# Tuning an antibody against a WXG100 protein

The starting design was an antibody Fv resting across the helices of a WXG100 family type VII secretion target from Ilumatobacter. All structures and binding outcomes here were computed, and none were measured.

Target sequence, possibly a single domain: MSGTHAVTPDELASLGGTLKAQIEAVNTIITSVDNPLGSIAWTGPAKEKFTQEWSGNFKSALVKLNEAFEVAGTDCERRAEGARIALG

Starting design: VH: DVQLQESGPSLVKPSQTLSLTCSVTGDSDSYSFWSWIRKFPGNRLEYMGYVYYDGYARYNPSLKSRISITRDTSKNQYYLDLNSVTTEDTATYYCANLNRGYWGQGTLVTVSA VL: DIVLTQSPATLSVTPGNSVSLSCRASQSVRVRLHWYQQKSHESPRLLIKYVNQLMSGIPSRFSGSGSGTDFTLSINSVETEDFGMYFCQQDSGRPNTFGGGTKLEIK

Structure prediction before any mutation:
């Protein structure tokens, strides 16, 4: 029984697509928080603190996370393309 | 802060090659696409293509064999060559890092006899 | 090519009022839809990435929504510095494309 399993170009390309798909998940997080904050009658110091941190810090961090997903996903896809050419 | 500056001729004659340089200063980002975009009279934007940090380039099919986008990482410069220009290539040309939202100021290139 | 159709072509508004700008794609771009502002004699300014991700330094009166083929840029309480051109852009399909733009002008 072969005990070795090399990453195929298709597997690496699939990882790239999976990383980029997380951008859509981050989009959903943002809408899932923004929509209730805009429509629900929640008031008080906890709401004020969360809203400030959400708008000022947390959404910015999600933007940076998506940049990382884009960069890593693209690099995986390019490495997969390069491996196909080398195997060609 | 990152700054992008386009440079090159403002007037090019038909059939010549349009050559532009994008100089990038500030915090260098080795994980970026460096793109060229042009804006025609009448406010239409056209994406021309990019070069990735590893040197791989991809082009708008509408420009096919006329376009080349290259880079020199030691100078942090990115280059656009557009061959066989016509008056239809008159536009303001921008270099950009679209992922980060950085754009140069743009340079108007007029193609005229 | 994926065609992005922006409407209306021109939108006149009194400062203080709110507006919505539409961008429709000829096929799904999922969430890979971005919004730019361009004022006269300036470079485009990225407002929003991936439908709803507001870029650093962009006022919170800007927001985006949608997915797939239908997208909206909303500006709550328009200010005088908001007048100019607005473009949507997609990078889901090749080549990347821009919409034809919406001009936001003072009423």
């Amino acid at each position: 029984m072969s005990g070795t399993h090399a990453v195929t170009p298709d597997e690496l390309a699939s990882l790239g697509g999976t990383l980029k798909a997380q951008i859509e998940a981050v989009n959903t997080i943002i809408t899932s928080v923004d929509n209730p904050l805009g429509s629900i009658a929640w008031t008080g110091p906890a709401k004020e603190k969360f809203t400030q941190e959400w708008s000022g810090n947390f959404k910015s961090a999600l933007v940076k996370l998506n940049e990382a997903f884009e960069v890593a996903g693209t690099d995986c896809e390019r490495r997969a393309e390069g491996a196909r050419i080398a195997l060609g | 802060d990152v700054q992008l500056q386009e440079s090159g001729p403002s007037l090019v004659k038909p059939s010549q090659t349009l050559s532009l340089t994008c100089s990038v200063t500030g915090d260098s980002d080795s994980y970026s696409f460096w793109s060229w975009i042009r804006k025609f009279p009448g406010n239409r934007l056209e994406y021309m293509g990019y070069v990735y940090y590893d040197g791989y380039a991809r082009y708008n099919p509408s420009l096919k064999s006329r376009i080349s986008i290259t880079r020199d990482t030691s100078k942090n410069q990115y280059y656009l060559d557009l061959n066989s220009v016509t008056t239809e290539d008159t536009a303001t040309y921008y270099c950009a890092n679209l992922n980060r939202g950085y754009w140069g100021q743009g340079t108007l290139v007029t193609v005229s006899a | 090519d994926i065609v992005l159709t922006q409407s209306p072509a021109t939108l006149s508004v009194t400062p203080g009022n709110s507006v919505s700008l539409s961008c429709r794609a000829s096929q799904s771009v999922r969430v890979r839809l971005h919004w730019y502002q361009q004022k006269s004699h300036e470079s485009p300014r990225l407002l929003i990435k991936y439908v709803n991700q507001l870029m650093s330094g962009i006022p919170s009166r800007f927001s985006g929504s949608g997915s797939g083929t239908d997208f909206t840029l909303s500006i709550n309480s328009v200010e005088t510095e908001d007048f100019g051109m607005y473009f949507c852009q997609q990078d889901s399909g090749r080549p990347n494309t821009f919409g034809g733009g919406t001009k936001l002008e003072i009423k």

Antibody residues carry HC (heavy chain) or LC (light chain) and are numbered sequentially along each chain. Residues without a prefix belong to the target.

The HC laid aromatic side chains against Val71, Thr74 and Arg78, with salt bridges to Glu67 and Glu81. The LC covered Ile23, Asn27, Ile30, Val63 and Asn66, and its arginines paired with Glu24 and Glu70. Each variant was built on and compared with the best design so far, called the reference.

## LC V31T

LC Val31, in CDR-L1, sat against Glu24 and Asn27. Carrying V31T, the binder was predicted to attach far less firmly, and the model could not place it reliably. Threonine is about valine's size but trades a methyl for a hydroxyl, so this spot may need a nonpolar surface.

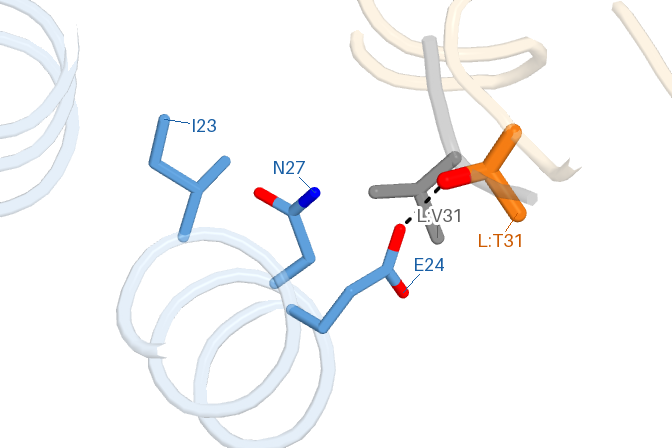
LC V31T near Ile23, Glu24 and Asn27, with the old side chain gray, the new one orange and target residues blue. Here and below, any dashes link polar atoms that lie close in one sampled model; the text goes by what most predictions agree on, which may be fewer bonds.

## LC V31I

The same valine, beside Glu24 and Asn27, next became isoleucine. This seemed to leave predicted affinity about where it was. LC Ile31 kept both contacts, suggesting room for an extra carbon but little reward for it. The reference retained valine.

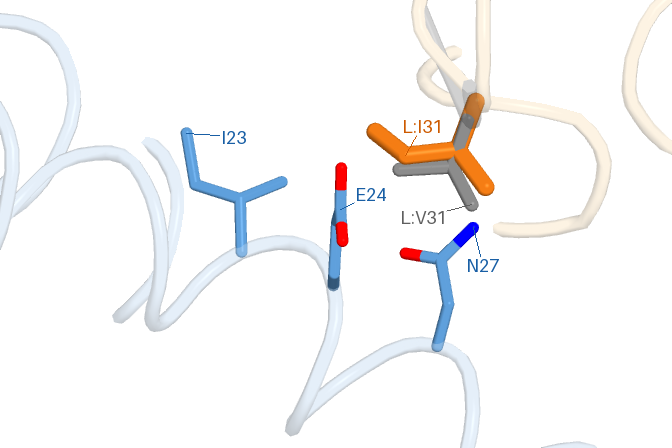
LC V31I beside Ile23, Glu24 and Asn27.

## HC Y52F

HC Tyr52, in CDR-H2, leaned on Arg78. For the Y52F variant, the computed result was a gain in binding, and it became the reference.

HC Phe52 reached Val71 and Asp75 as well as Arg78. HC Tyr31 and HC Tyr53 also settled against Asp75, the former adding a hydrogen bond, while LC Gln53 stopped resting on Asn66. Shedding the hydroxyl probably let the ring sit closer to the helix without burying a polar group.

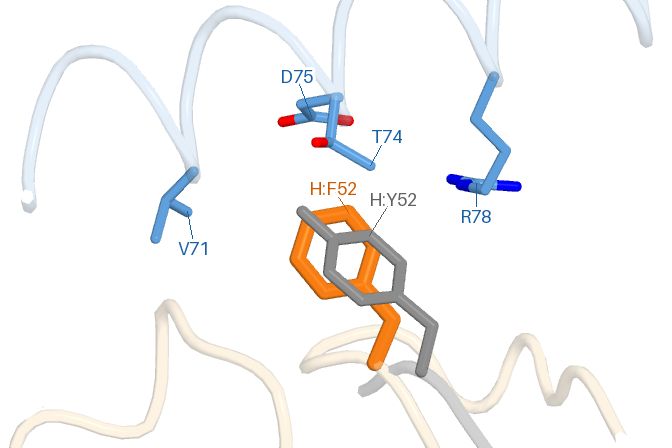
HC Y52F with Val71, Thr74, Asp75 and Arg78.

## HC N99D

HC Asn99, in CDR-H3, lay against Glu67 and Glu70 and hydrogen-bonded to the Glu67 backbone. Under N99D, the modelled interface became neither appreciably stronger nor weaker, so the substitution was dropped. Aspartate touched both glutamates but lost the hydrogen bond, and LC contacts with Thr31 and Val63 lapsed. The contacts did not explain why an added negative charge was tolerated here.

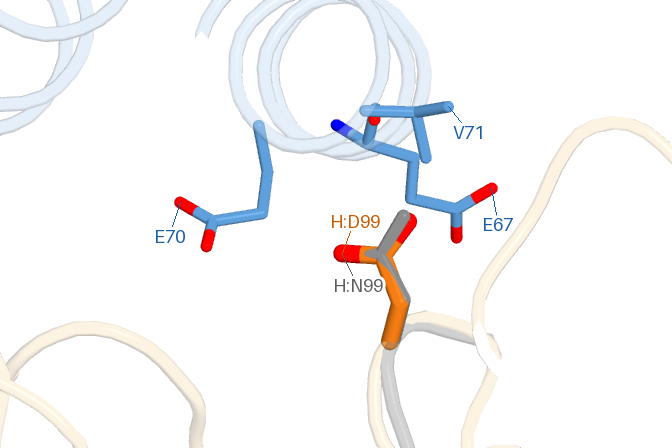
HC N99D with Glu67, Glu70 and Val71.

## HC Y31F, HC F33Y and HC R100K

In CDR-H1, HC Tyr31 touched Val71 and hydrogen-bonded to Asp75, while HC Phe33 met Val71 and Thr74. HC Arg100, in CDR-H3, only grazed Glu67.

The three substitutions brought a large loss of predicted affinity, with no dependable binding position. Removing one ring's hydroxyl, adding one near Val71 or exchanging arginine for lysine could each have contributed.

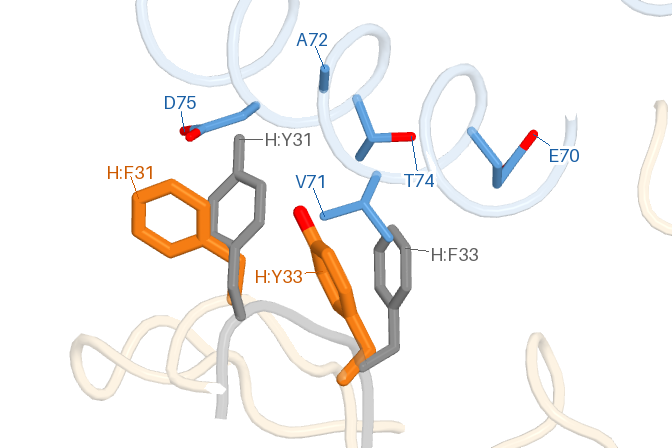
HC Y31F and HC F33Y laid onto the earlier design's pose, near Glu70, Val71, Thr74 and Asp75.

## HC Y56R

HC Tyr56, in CDR-H2, rested against Arg78. When Y56R was introduced, predicted binding declined sharply and the complex had no trustworthy arrangement. An aromatic ring can lie favorably along an arginine, whereas the replacement probably brought positive charge up against Arg78 and Arg79.

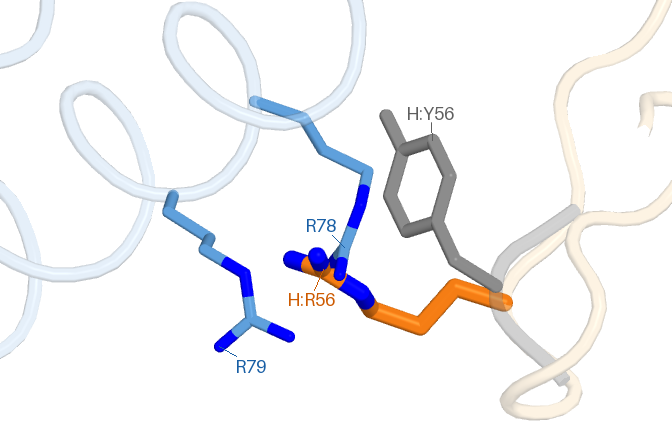
HC Y56R laid onto the earlier design's pose, beside Arg78 and Arg79.

## HC N99L, LC V31I and LC M55Q

HC Asn99 contacted Glu67 and Glu70, LC Val31 met Glu24 and Asn27, and LC Met55 in CDR-L2 brushed Val63 and Glu67. Carrying these substitutions, the binder was expected to attach more firmly, and all three entered the reference.

HC Leu99 lay against both glutamates, perhaps along their nonpolar stems. LC Ile31 touched only Glu24, and LC Gln55 had no lasting contact. LC Tyr50 shifted its packing from Asn66 to Asn27, and HC Tyr31 let go of Asp75. LC V31I had been neutral alone in an earlier background, but no variant isolated the source of this gain.

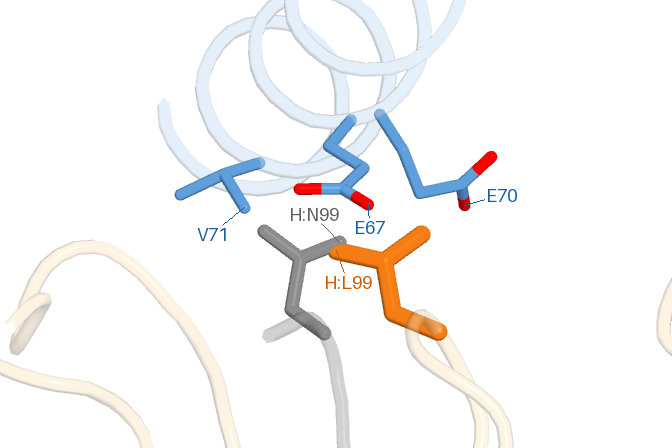
HC N99L with Glu67, Glu70 and Val71.

## LC V51A

LC Val51, in CDR-L2, made no persistent contact with the target. V51A appeared to leave predicted affinity essentially unchanged and was not kept. Alanine also stayed clear, so trimming the side chain probably removed nothing the interface used.

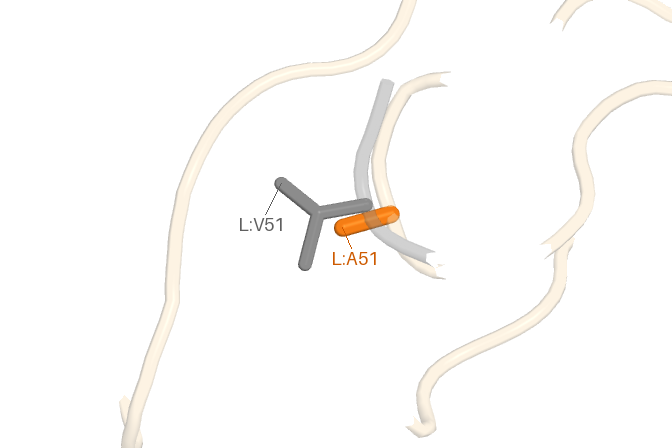
LC V51A, with no target residue close enough to draw.

## HC S30T, HC A57T and LC P95L

HC Ser30 in CDR-H1, HC Ala57 in CDR-H2 and LC Pro95 in CDR-L3 all lacked stable target contacts. The computed binding result was rough parity, and the reference stood. The replacements did not engage the target either, which likely explains the outcome. Elsewhere, LC Asp91 approached the similarly charged Glu70, and LC Tyr50 left Asn27.

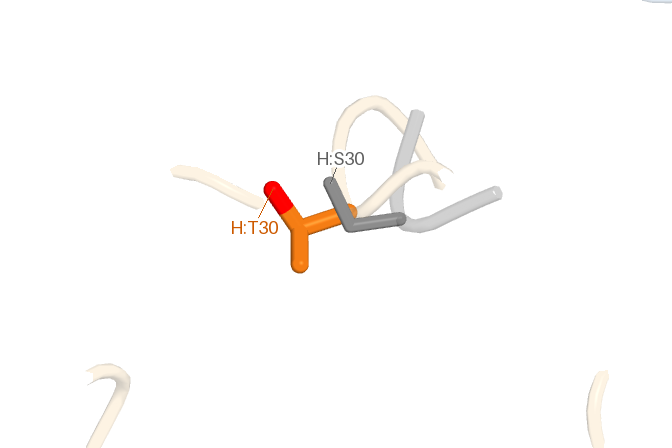
HC S30T, with no target residue within drawing range.

## LC P95L

The substitution of LC Pro95, which had no regular target partner, was then tried alone. Under P95L, the modelled interface was about as strong as before, and proline was retained. Leucine found no partner, and LC Asn52 lost its hydrogen bond to Asn27. The loop apparently did not depend on proline's rigidity.

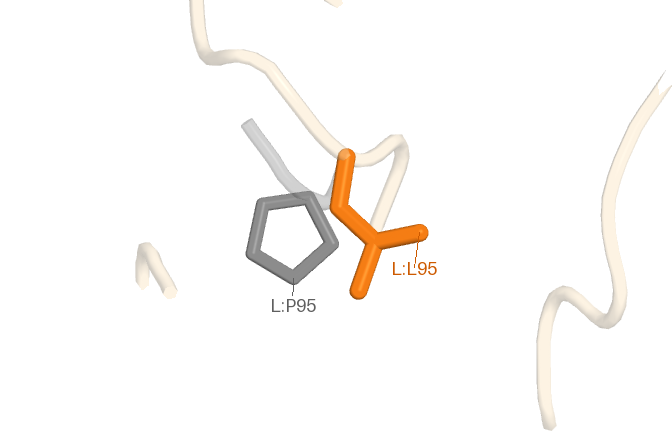
LC P95L, with no target residue near enough to show.

## HC R58Y

HC Arg58, in CDR-H2, formed a salt bridge with Glu81. R58Y gave approximate parity in predicted affinity and was not adopted. Tyrosine made no sustained contact, and LC Asp91 again neared Glu70. The bridge therefore seemed dispensable, perhaps because ion pairs at an interface's edge compete with water.

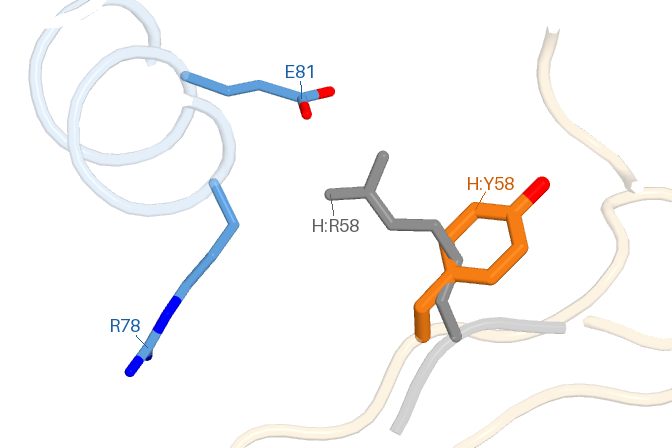
HC R58Y near Arg78 and Glu81.

## LC N52A

LC Asn52, in CDR-L2, hydrogen-bonded to Asn27. When N52A was introduced, predicted binding held roughly steady, and the reference kept asparagine. Alanine could not make that bond and only skimmed Thr31, suggesting the bond contributed little.

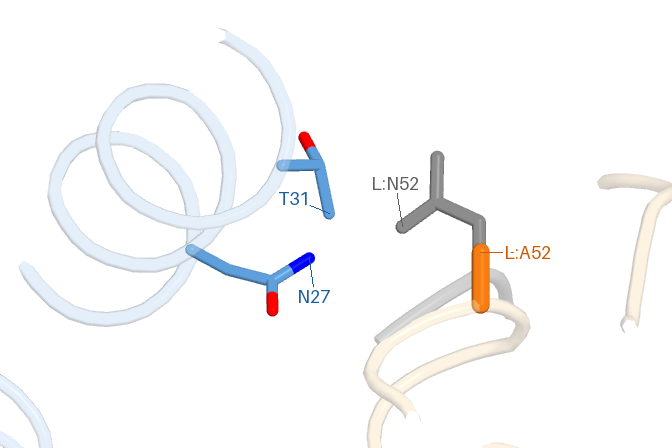
LC N52A near Asn27 and Thr31.

## HC Y31I, HC L99I and LC N52W

HC Tyr31 touched Val71, HC Leu99 lay along Glu67 and Glu70, and LC Asn52 bonded to Asn27. With all three substitutions, the binder was predicted to hold much less firmly, so they were discarded.

Both isoleucines kept their predecessors' partners, while LC Trp52 merely grazed Thr31. HC Phe33 moved from Glu70 to Thr74, HC Tyr53 lost packing with Asp75, and Glu70 gained a hydrogen bond from LC Tyr50 but also LC Asp91 as a neighbor. Altered side-chain shapes may have disturbed the fit, though no single substitution could be blamed.

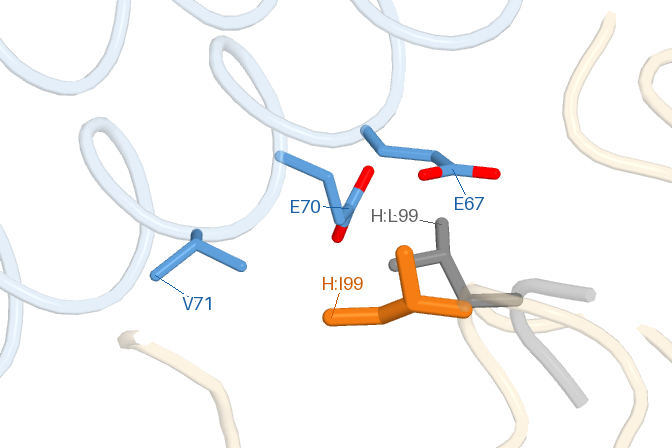
HC L99I with Glu67, Glu70 and Val71.

## HC F33Y, HC F52K and HC R58W

HC Phe33 met Glu70, HC Phe52 covered Val71, Thr74 and Asp75, and HC Arg58 paired with Glu81. These substitutions seemed to leave predicted affinity far lower, and the model found no convincing placement. Putting lysine on the patch that had suited phenylalanine was a plausible cause, but HC F33Y had also appeared in an earlier large loss, and none was tested alone.

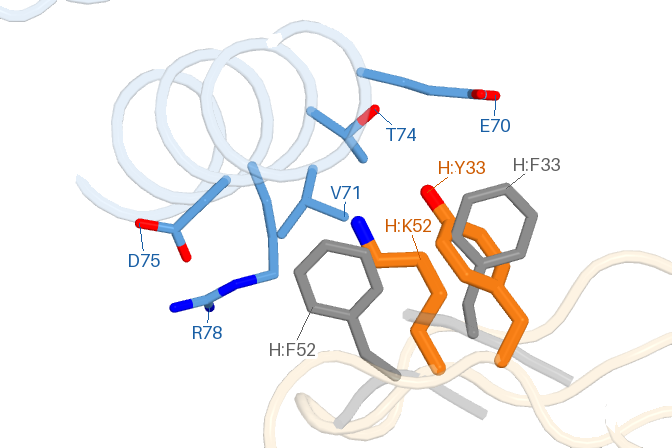
HC F52K and HC F33Y laid onto the earlier design's pose, near Glu70, Val71, Thr74, Asp75 and Arg78.

## HC D54E, HC R58H and LC L54E

HC Asp54, in CDR-H2, formed salt bridges with Arg78 and Arg79 while lying near the negative Asp75. HC Arg58 paired with Glu81, and LC Leu54 in CDR-L2 lightly touched Lys59. The computed binding result was a large loss relative to the reference, which stayed in place.

HC Glu54 kept both bridges, LC Glu54 gained one with Lys59, and HC His58 lost Glu81. Nearby rings rearranged, with HC Tyr31 regaining Asp75 and HC Phe52 leaving Thr74. The contacts did not account for so large a drop, especially since the Glu81 bridge had seemed dispensable.

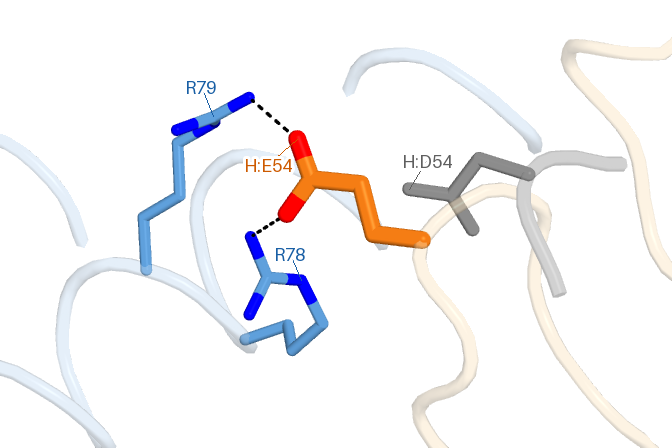
HC D54E with Arg78 and Arg79.

## The resulting design

The best design carried HC Y52F, HC N99L, LC V31I and LC M55Q. Its predicted binding was far better than the start's, with moderate confidence in the modelled interface.

Final sequence: VH: DVQLQESGPSLVKPSQTLSLTCSVTGDSDSYSFWSWIRKFPGNRLEYMGYVFYDGYARYNPSLKSRISITRDTSKNQYYLDLNSVTTEDTATYYCANLLRGYWGQGTLVTVSA VL: DIVLTQSPATLSVTPGNSVSLSCRASQSVRIRLHWYQQKSHESPRLLIKYVNQLQSGIPSRFSGSGSGTDFTLSINSVETEDFGMYFCQQDSGRPNTFGGGTKLEIK

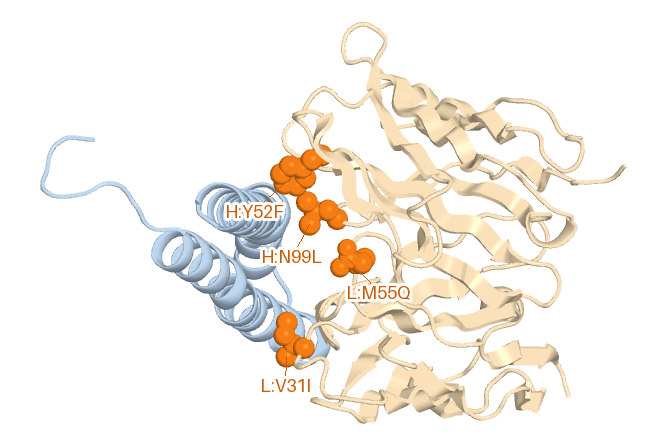
The whole final complex, with the target pale blue, the binder pale orange and side chains that differ from the start as orange spheres.

## What this target wants

The predictions favored aromatic cover along the helix from Glu70 to Arg78, most clearly phenylalanine at HC 52 over Val71, Thr74 and Asp75, and tyrosine at HC 56 against Arg78. HC Tyr31, HC Phe33 and HC Tyr53 completed that surface. LC 31 suited nonpolar valine or isoleucine beside Glu24, while leucine at HC 99 had support only as part of a combination.

The best model also paired HC Asp54 with Arg78 and Arg79, HC Arg100 with Glu67 and LC Arg32 with Glu70, though these were not tested individually. The Glu81 bridge and the LC Asn52 hydrogen bond looked optional. The predictions argued against threonine at LC 31, arginine at HC 56 and replacing several interface residues around the aromatic cluster at once.